Designing an antibody against Paenibacillus thioredoxin

A glutamate in the C-terminal tail of Paenibacillus thioredoxin marks this site, accepting hydrogen bonds from both chains of the starting antibody Fv. The site also takes in two helices and some neighbouring strands and loops.

Target sequence: MAIQHATDQNFNQLVQGNGVTVVNFWASWCGPCRMYAPILEAFANEAEGKVSVIKVNVDENPVTSAQYSIMSIPSTLIFQNSTLKYKETGILPARTLRTLVTGEAE

Starting antibody: VH: QVQLVQSGAEVKKPGASVKVSCKASGYINDYEYMHWVRQAPGQGLEWMGRIFPYDGKTKYAPRLQDRVTMTRDTSTSTVYMELSSLRSEDTAVYYCARLRGHYHPGMAVWGQGTTVTVSS VL: DVVMTQSPLSLPVTLGQPASISCKSSQSLLGRYRGNVLNWFQQRPGQSPRRLIYKASNRDSGVPDRFSGSGSGTDFTLKISRVEAEDVGVYYCMQSLQLPYTFGQGTRLEIK

Backbone model:
Amino acid sequence: MAIQHATDQNFNQLVQGNGVTVVNFWASWCGPCRMYAPILEAFANEAEGKVSVIKVNVDENPVTSAQYSIMSIPSTLIFQNSTLKYKETGILPARTLRTLVTGEAE
Amino acid sequence: QVQLVQSGAEVKKPGASVKVSCKASGYINDYEYMHWVRQAPGQGLEWMGRIFPYDGKTKYAPRLQDRVTMTRDTSTSTVYMELSSLRSEDTAVYYCARLRGHYHPGMAVWGQGTTVTVSS
Amino acid sequence: DVVMTQSPLSLPVTLGQPASISCKSSQSLLGRYRGNVLNWFQQRPGQSPRRLIYKASNRDSGVPDRFSGSGSGTDFTLKISRVEAEDVGVYYCMQSLQLPYTFGQGTRLEIK
């Protein structure tokens, strides 16, 4: 599976590796999250084995959501070498995800 | 970690084409752009274009787009740059490079350079 | 295309003294998602270029802390706090905000 679902217990471990990790904060009641999900899934399949993609359900994982001050969803965080590099709310287009992950112009 | 090894020097006549190879060794990731940059003798650096090895998608500098072609061979972790209709002003050292954003840890990586001499 | 203008183009420096190189862009390099997308490269004589700084102020891995970058928008500076003999070479700024990527003309640093 290209996308992992993190919990409050394993989140820090999942983002600690070398490389790039894309994190999506979501909830089942969130309409925009449902629109974002297929974009994230396509990206995760394209980048499988190259970029880690994880999801955090905010209802089930309040500690992690509080740790990163998640005030609205969907939110996207990008970690590089265990360091938070980017945080944005809303739906990100696939081209924006590639720009953030590669650090290069489209 | 990643090393970029380029093909050897070339001497060409005006009007010919040259194809330079760049092989990535060590940690290999095709989800990272490979760039080509050239430097004429005593001159600065000129970005020529890039290829995304994962999908082969290219973008070229507008000044060169009619003459440059970049390709890749994912099975050998190699990218190629071909420049056609060579002129004397194309005499330069040609570098491949990973110019890196934050996709992978570590520093930007440049190949050793390939000297192309265009003379009659 | 974004024009990158470096000054000075020639920079003789006494060993152990500071050096400063300016780079100005024809438009802002502040990206919505990536910050100031300005890079600094060093090219020692006979060698391939090497990145020193990315995103205006971040040192690349293995770059000595005597190198620092600063600036925002259109005005950027590379500083060397104490020039060493190994710092001889040409320094280039490069914008990677938009294609085509473009370099400054280069600044040749020499020990006088």

All structures and outcomes here are computed, so each verdict reflects a predicted interface and no laboratory measurement. Antibody residues carry HC for the heavy chain or LC for the light chain and are numbered sequentially along each; unprefixed residues belong to the target. Each candidate is compared with the parent sequence, the best design so far, and its swaps carry forward only where stated.

Problem. What is the effect of glutamine in place of HC Phe52, isoleucine in place of LC Tyr33 and threonine in place of LC Arg34?

Solution. Computed binding goes down. In CDR-H2, glutamine loses the phenyl ring's contacts with Arg98 and Thr102, and the nearby salt bridge from HC Asp55 to Arg98 disappears. In CDR-L1, isoleucine misses Thr96 and threonine gives up the hydrogen bond to the Gly103 backbone. Any of these losses could contribute.

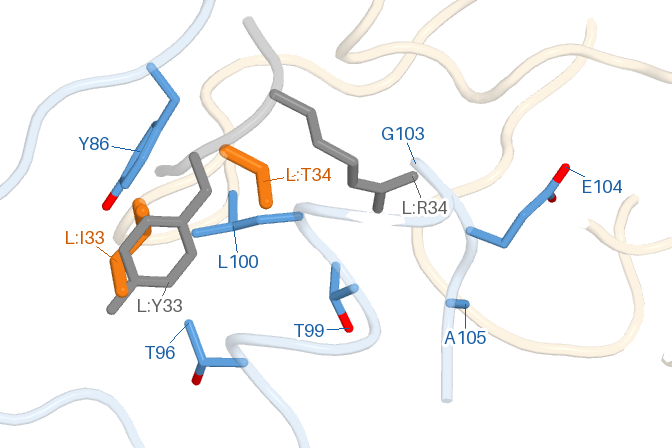
Isoleucine and threonine in place of LC Tyr33 and LC Arg34 near Tyr86 and Gly103, with old side chains gray, new ones orange and target residues blue. In every panel, a dashed line is a polar contact in that particular model; the discussion ignores those that don't recur across predictions.

Problem. How does a candidate fare with phenylalanine in place of both HC Tyr54 and LC Tyr101, and isoleucine in place of LC Arg34?

Solution. The predicted effect is neutral. Without their hydroxyls, the CDR-H2 and CDR-L3 rings lose hydrogen bonds to Glu104 and the backbones of Glu46 and Ala105. Isoleucine keeps Thr99 but releases Gly103. New CDR-H3 contacts with Val20, Ile78 and Gln80 may compensate.

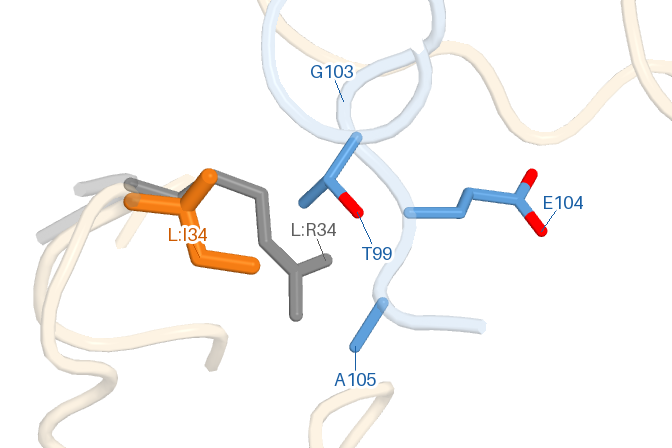
Isoleucine in place of LC Arg34, near Thr99 and Gly103.

Problem. What follows from arginine in place of HC His102 and threonine in place of LC Tyr33?

Solution. The modelled interaction gets weaker. The CDR-H3 histidine only grazes Gly103, and arginine finds no lasting partner. Threonine retains Tyr86 but loses Thr96 and Leu100, probably because it cannot span strand and helix as the tyrosine ring does.

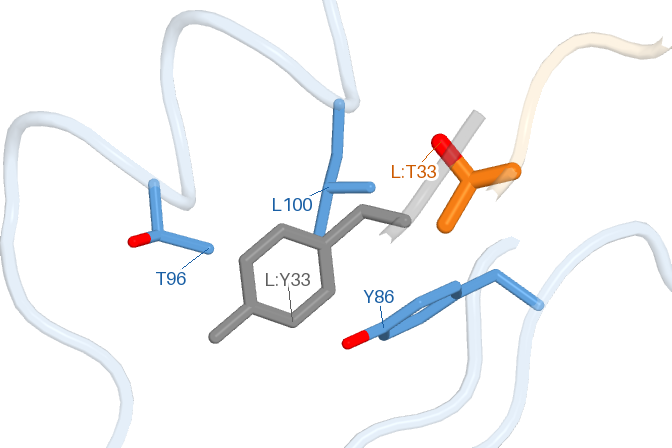
Threonine in place of LC Tyr33, with Tyr86, Thr96 and Leu100.

Problem. What happens with serine in place of HC Gly101 and glutamate in place of LC Tyr101?

Solution. The predicted effect is strongly negative. No reliable complex emerges, so only the old contacts offer clues. The CDR-H3 glycine brushes Thr102 and Gly103, while the tyrosine hydrogen-bonds to Glu104 and the Ala105 backbone. Since an earlier candidate tolerates losing those bonds, repulsion between the new glutamate and Glu104 is a plausible cause, though serine may also disturb its loop.

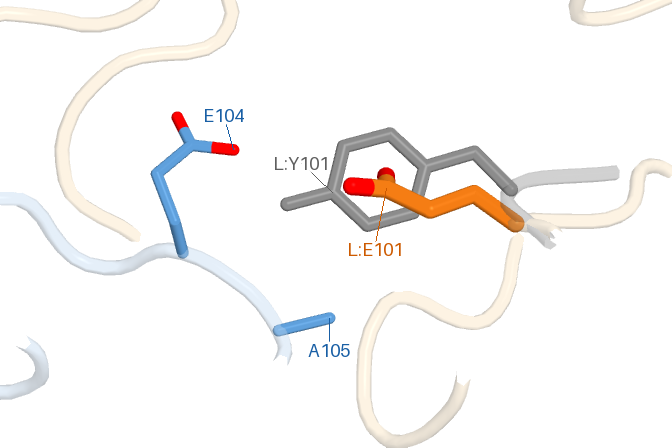
Glutamate in place of LC Tyr101, beside Glu104 and Ala105.

Problem. What comes of histidine in place of HC Tyr33 and alanine in place of HC Tyr103?

Solution. Computed binding stays about level. In CDR-H1, histidine offers another flat ring to Thr102 and Glu104. In CDR-H3, alanine loses Val101 but keeps Thr102 and gains a backbone hydrogen bond with Gln80, which may offset its smaller surface.

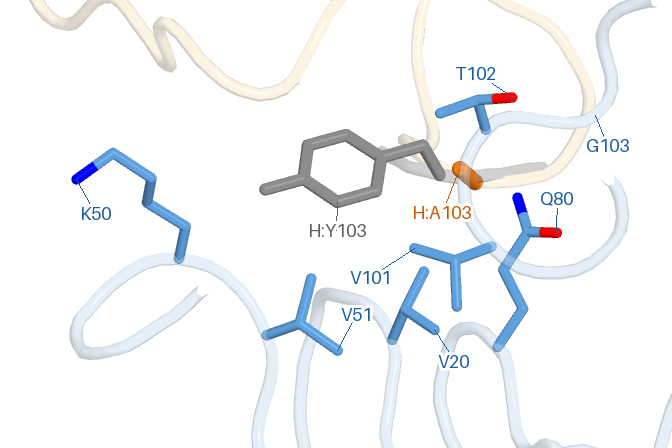
Alanine in place of HC Tyr103, near Gln80, Val101 and Thr102.

Problem. How does the design respond to serine in place of HC Glu32 and alanine in place of LC Asp60?

Solution. It is expected to be a stronger binder and becomes the parent sequence. Neither position, in CDR-H1 and CDR-L2, holds the target before or after, so direct contacts do not explain the gain. Elsewhere, HC Tyr31 takes up contact with Thr102 as HC Phe52 loses it, HC Tyr33 bonds to Glu106, and HC Asp30 loses its salt bridge to Lys50. Shedding two negative charges may suit the acidic tail.

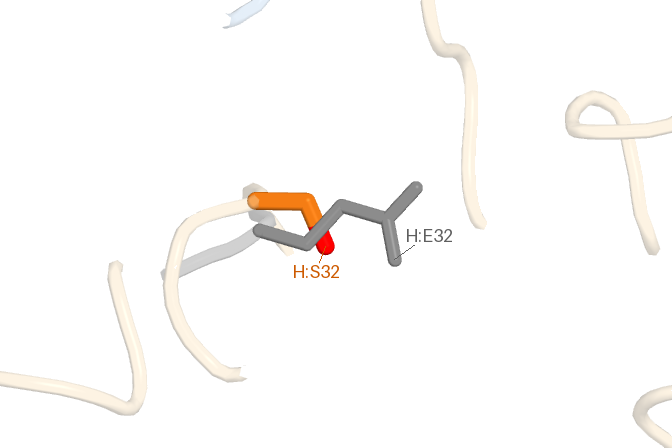
Serine in place of HC Glu32, with no target residue close enough to draw.

Problem. What is the result of glutamine in place of HC Asp30 and leucine in place of HC His104?

Solution. The predicted effect is negative. In CDR-H1, glutamine skims Lys50 just as aspartate does. In CDR-H3, leucine just reaches Asn81, where histidine has no stable contact. These contacts explain little, although a lost attraction to Lys50 is possible.

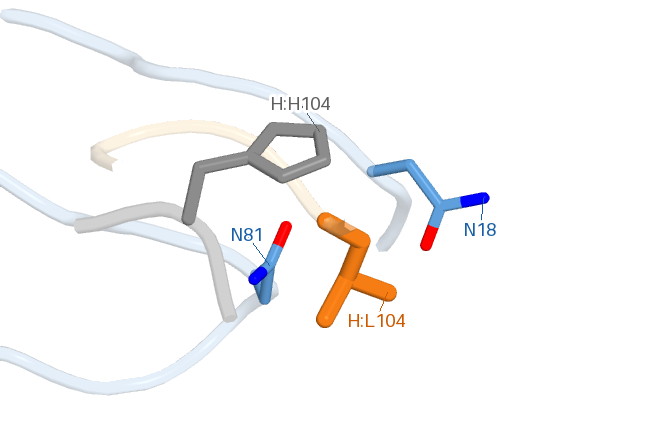
Leucine in place of HC His104 near Asn18 and Asn81, with the old binder overlaid on the new pose.

Problem. What about tryptophan in place of HC Asn29 and alanine in place of HC Arg50?

Solution. This candidate is expected to be a weaker binder. Tryptophan loses a faint CDR-H1 contact with Lys50, and alanine drops the CDR-H2 arginine's hydrogen bond to the Ala105 backbone. HC Tyr33 also lets go of Thr102 and Glu106. A new bond from HC Lys59 to the Glu106 backbone apparently cannot restore the hold on the tail.

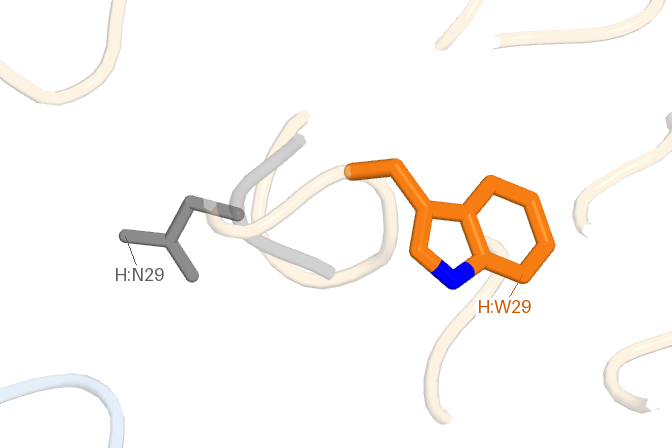
Tryptophan in place of HC Asn29, with the old binder overlaid on the new pose and no target residue in range.

Problem. What does valine in place of both HC Arg100 and HC His102 do?

Solution. Computed binding goes up, and both CDR-H3 swaps enter the parent sequence. HC Val100, like the arginine, touches the tail only lightly. HC Val102 turns a glancing contact with Gln80 into a backbone hydrogen bond, and HC Arg50 gains a salt bridge to Glu104. These gains seem to outweigh lost contacts with Glu106 and Glu46, but neither swap can be credited alone.

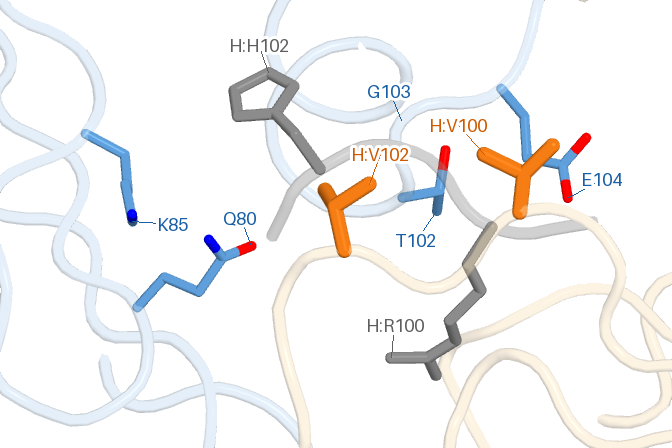
Valines in place of HC Arg100 and HC His102, near Gln80, Thr102 and Glu104.

Problem. How does arginine in place of HC Val100 fare alongside isoleucine in place of LC Tyr33?

Solution. The modelled interaction gets weaker. Arginine bonds to the Thr102 backbone and lies along Gly103 and Glu104. Isoleucine keeps Leu100 but trades Glu88 and Thr96 for Tyr86. Because arginine adds contacts, the missing tyrosine is the likelier cause.

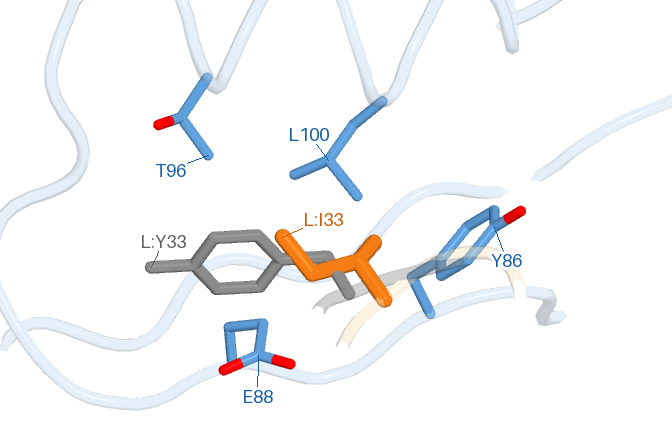
Isoleucine in place of LC Tyr33, with Tyr86, Glu88, Thr96 and Leu100.

Problem. What happens with aspartate in place of HC Lys57, arginine in place of HC Val100 and threonine in place of HC Gly101?

Solution. The predicted effect is positive, and all three swaps join the parent sequence. Unlike lysine, the CDR-H2 aspartate brushes Arg98, whose charge it complements. Arginine replaces valine's light touches with close contact from Thr102 to Glu104 and a bond to the Thr102 backbone. Threonine has no lasting partner but may shape CDR-H3, which now meets Asn18, Gly19 and Val20. The contributions cannot be separated.

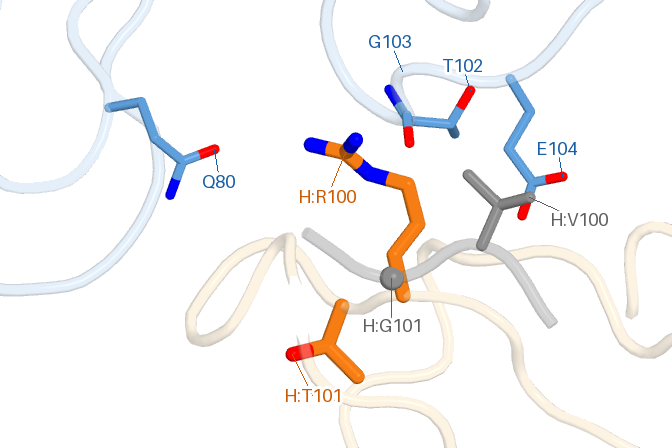
Arginine and threonine in place of HC Val100 and HC Gly101 near Thr102 to Glu104, with the old binder overlaid on the new pose.

Problem. What is the effect of phenylalanine in place of LC Tyr33 and isoleucine in place of LC Arg34?

Solution. Computed binding falls. Phenylalanine preserves the contacts with Tyr86 and Leu100, but isoleucine has no side-chain donor for the Gly103 backbone and disengages. HC Tyr103 also loses Asn18 and its bond with Asn81. An earlier candidate tolerates this isoleucine, so the surroundings or the missing hydroxyl may matter.

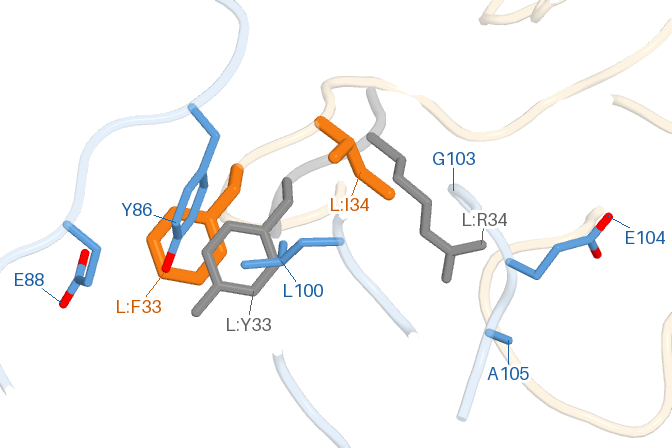
Phenylalanine and isoleucine in place of LC Tyr33 and LC Arg34, near Tyr86, Leu100 and Gly103.

Problem. What follows from leucine in place of HC Tyr27 and alanine in place of HC Tyr31?

Solution. The modelled interaction gets far weaker, with no dependable pose. Both tyrosines sit in CDR-H1, but only HC Tyr31 engages the target. It nestles among Phe43, Glu46, Ala47, Lys50, Val51, Val101 and Thr102 and hydrogen-bonds to Glu46. Alanine probably leaves that pocket empty, although HC Tyr27 could also support the loop.

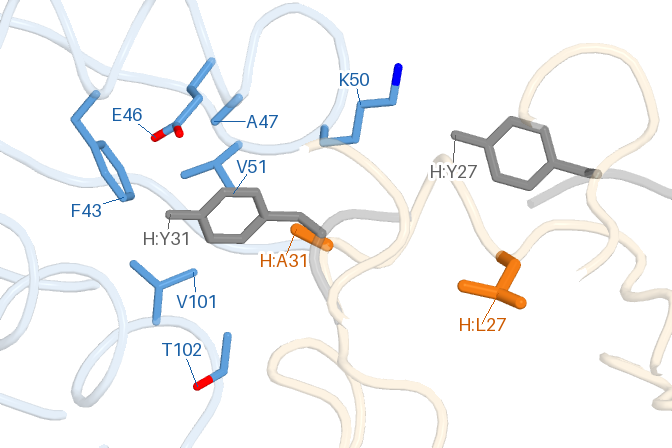
Leucine and alanine in place of HC Tyr27 and HC Tyr31, with Phe43, Glu46, Lys50 and Val101.

Problem. How does a candidate fare with leucine in place of HC Val102 and tyrosine in place of LC Gln98?

Solution. Predicted binding is essentially unchanged. Leucine keeps Val20 and the Gln80 bond while extending to Lys50 and Val101. The CDR-L3 tyrosine, like glutamine, only grazes Ala105. HC Arg100 loses its bond to Thr102, so gains and losses may cancel.

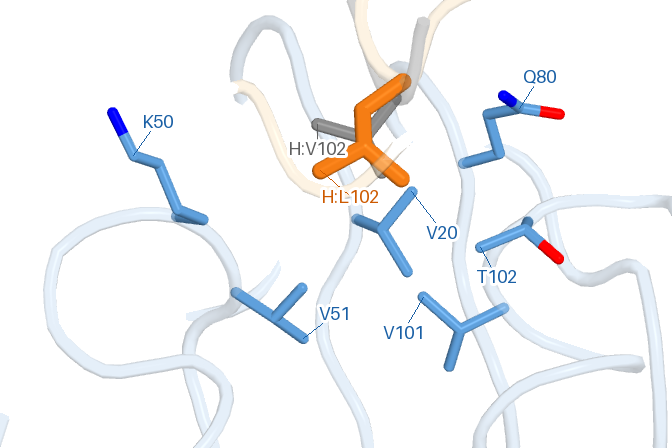
Leucine in place of HC Val102, near Val20, Lys50, Gln80 and Val101.

Problem. What comes of glycine in place of HC Asp57 and phenylalanine in place of HC Tyr103?

Solution. A weaker binder is expected. Glycine removes the negative charge near Arg98, while phenylalanine keeps Gly19 but loses Asn18 and the backbone bond with Asn81. Either could matter: the earlier tolerance of alanine at HC position 103 comes from a parent whose loop makes different contacts.

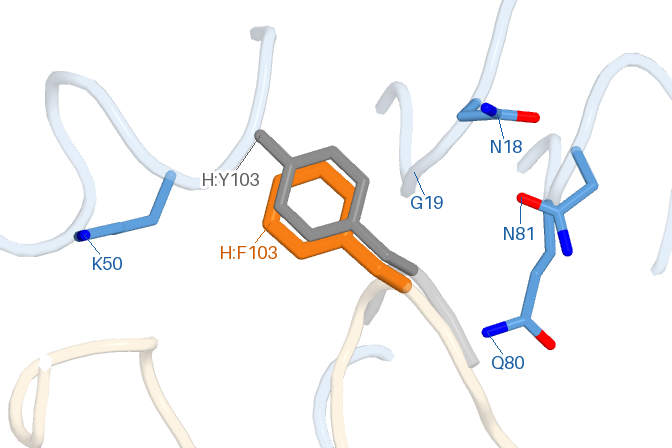
Phenylalanine in place of HC Tyr103, beside Asn18, Gly19 and Asn81.

Problem. What about phenylalanine in place of HC Tyr54, lysine in place of HC Asp57 and serine in place of HC Val102?

Solution. The predicted effect is negative. Phenylalanine retains Glu46 and adds Lys50, which makes it the least likely cause. Lysine loses the light contact with Arg98 and may repel it. Serine preserves the backbone bond with Gln80 but lacks valine's hydrophobic contact with Val20.

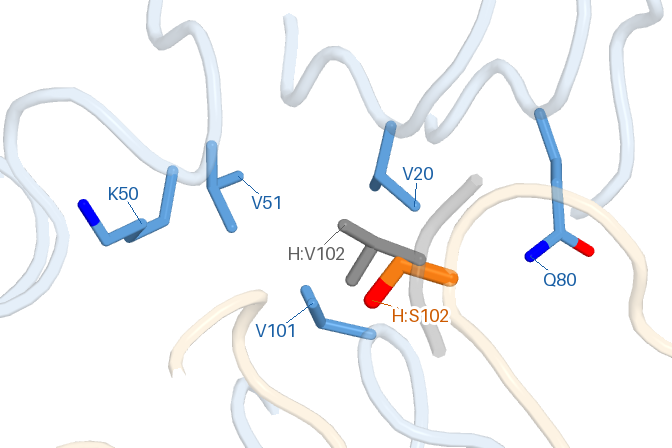
Serine in place of HC Val102, near Val20 and Gln80.

Problem. How does the design respond to arginine in place of HC Asp30 and leucine in place of HC His35?

Solution. Computed binding drops sharply, and the antibody cannot be placed with confidence. Of these CDR-H1 swaps, arginine would put a positive charge where aspartate skims Lys50, and leucine cannot reproduce histidine's hydrogen bond to Glu104. Repulsion, a poorly satisfied carboxylate or both may be responsible.

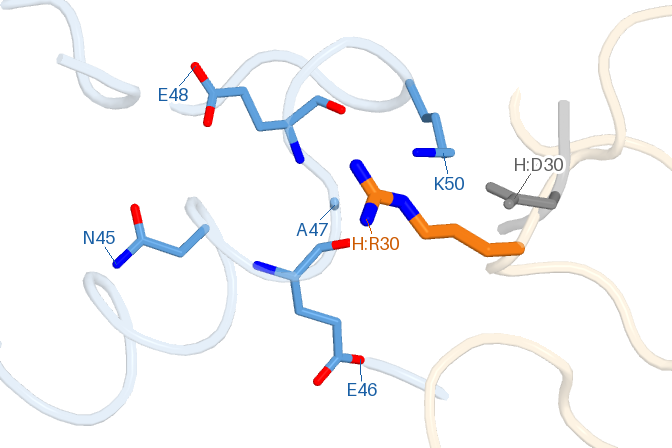
Arginine in place of HC Asp30 near Glu46 and Lys50, overlaid on the parent's pose.

Problem. What is the result of valine in place of HC Arg100 and isoleucine in place of LC Arg34?

Solution. The modelled interaction weakens. Both new side chains still rest against Gly103, but the hydrogen bonds to the Thr102 and Gly103 backbones vanish. Each swap appears earlier in a neutral or improved candidate, so the cost may lie in losing both donors together or in this parent's different contacts.

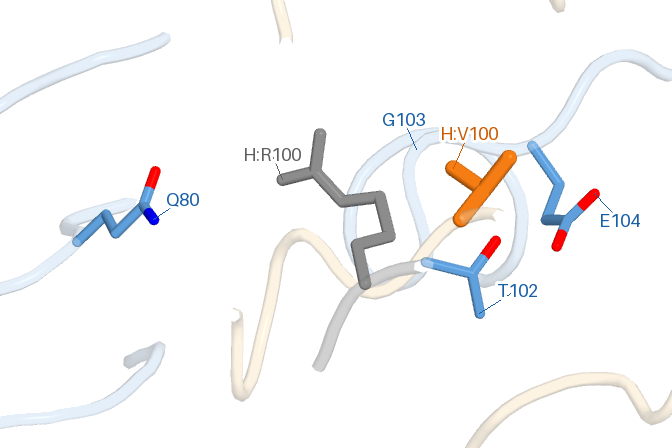
Valine in place of HC Arg100, near Thr102, Gly103 and Glu104.

The best design is predicted to bind far more strongly than the starting antibody. It carries serine in place of HC Glu32, aspartate in place of HC Lys57, threonine in place of HC Gly101, valine in place of HC His102 and alanine in place of LC Asp60, with HC Arg100 restored.

Final antibody: VH: QVQLVQSGAEVKKPGASVKVSCKASGYINDYSYMHWVRQAPGQGLEWMGRIFPYDGDTKYAPRLQDRVTMTRDTSTSTVYMELSSLRSEDTAVYYCARLRTVYHPGMAVWGQGTTVTVSS VL: DVVMTQSPLSLPVTLGQPASISCKSSQSLLGRYRGNVLNWFQQRPGQSPRRLIYKASNRASGVPDRFSGSGSGTDFTLKISRVEAEDVGVYYCMQSLQLPYTFGQGTRLEIK

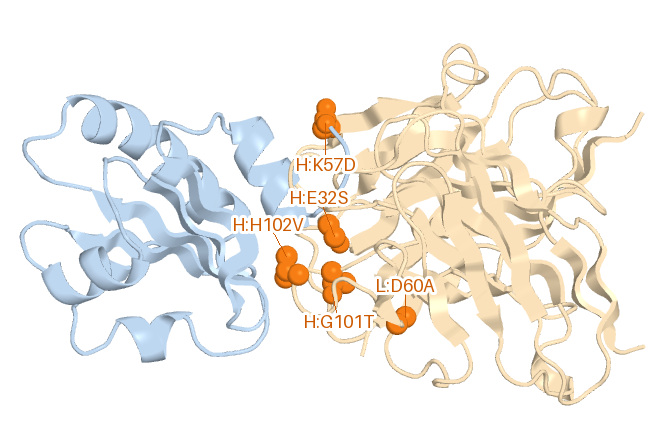
The final complex, with the target pale blue, the binder pale orange and side chains that differ from the start as orange spheres.

Because every candidate combines swaps, preferences at single positions remain inferences. The predictions favor tyrosine at HC position 31, filling the pocket between the helices, and at LC position 33, against Tyr86 and Leu100. Along the tail they favor hydrogen-bond donors: HC His35 and LC Tyr101 for Glu104, and HC Arg50, HC Arg100 and LC Arg34 for the backbone, though some of these bonds can be traded for other contacts. They also favor aspartates at HC positions 55 and 57 near Arg98, valine or leucine at HC position 102 against Val20, and, in the final loop arrangement, HC Tyr103 beside Asn18 and Gly19.

The predictions disfavor shrinking HC Tyr31, replacing LC Tyr33, stripping the arginines from both HC position 100 and LC position 34, and placing like charges beside Glu104, Lys50 or Arg98.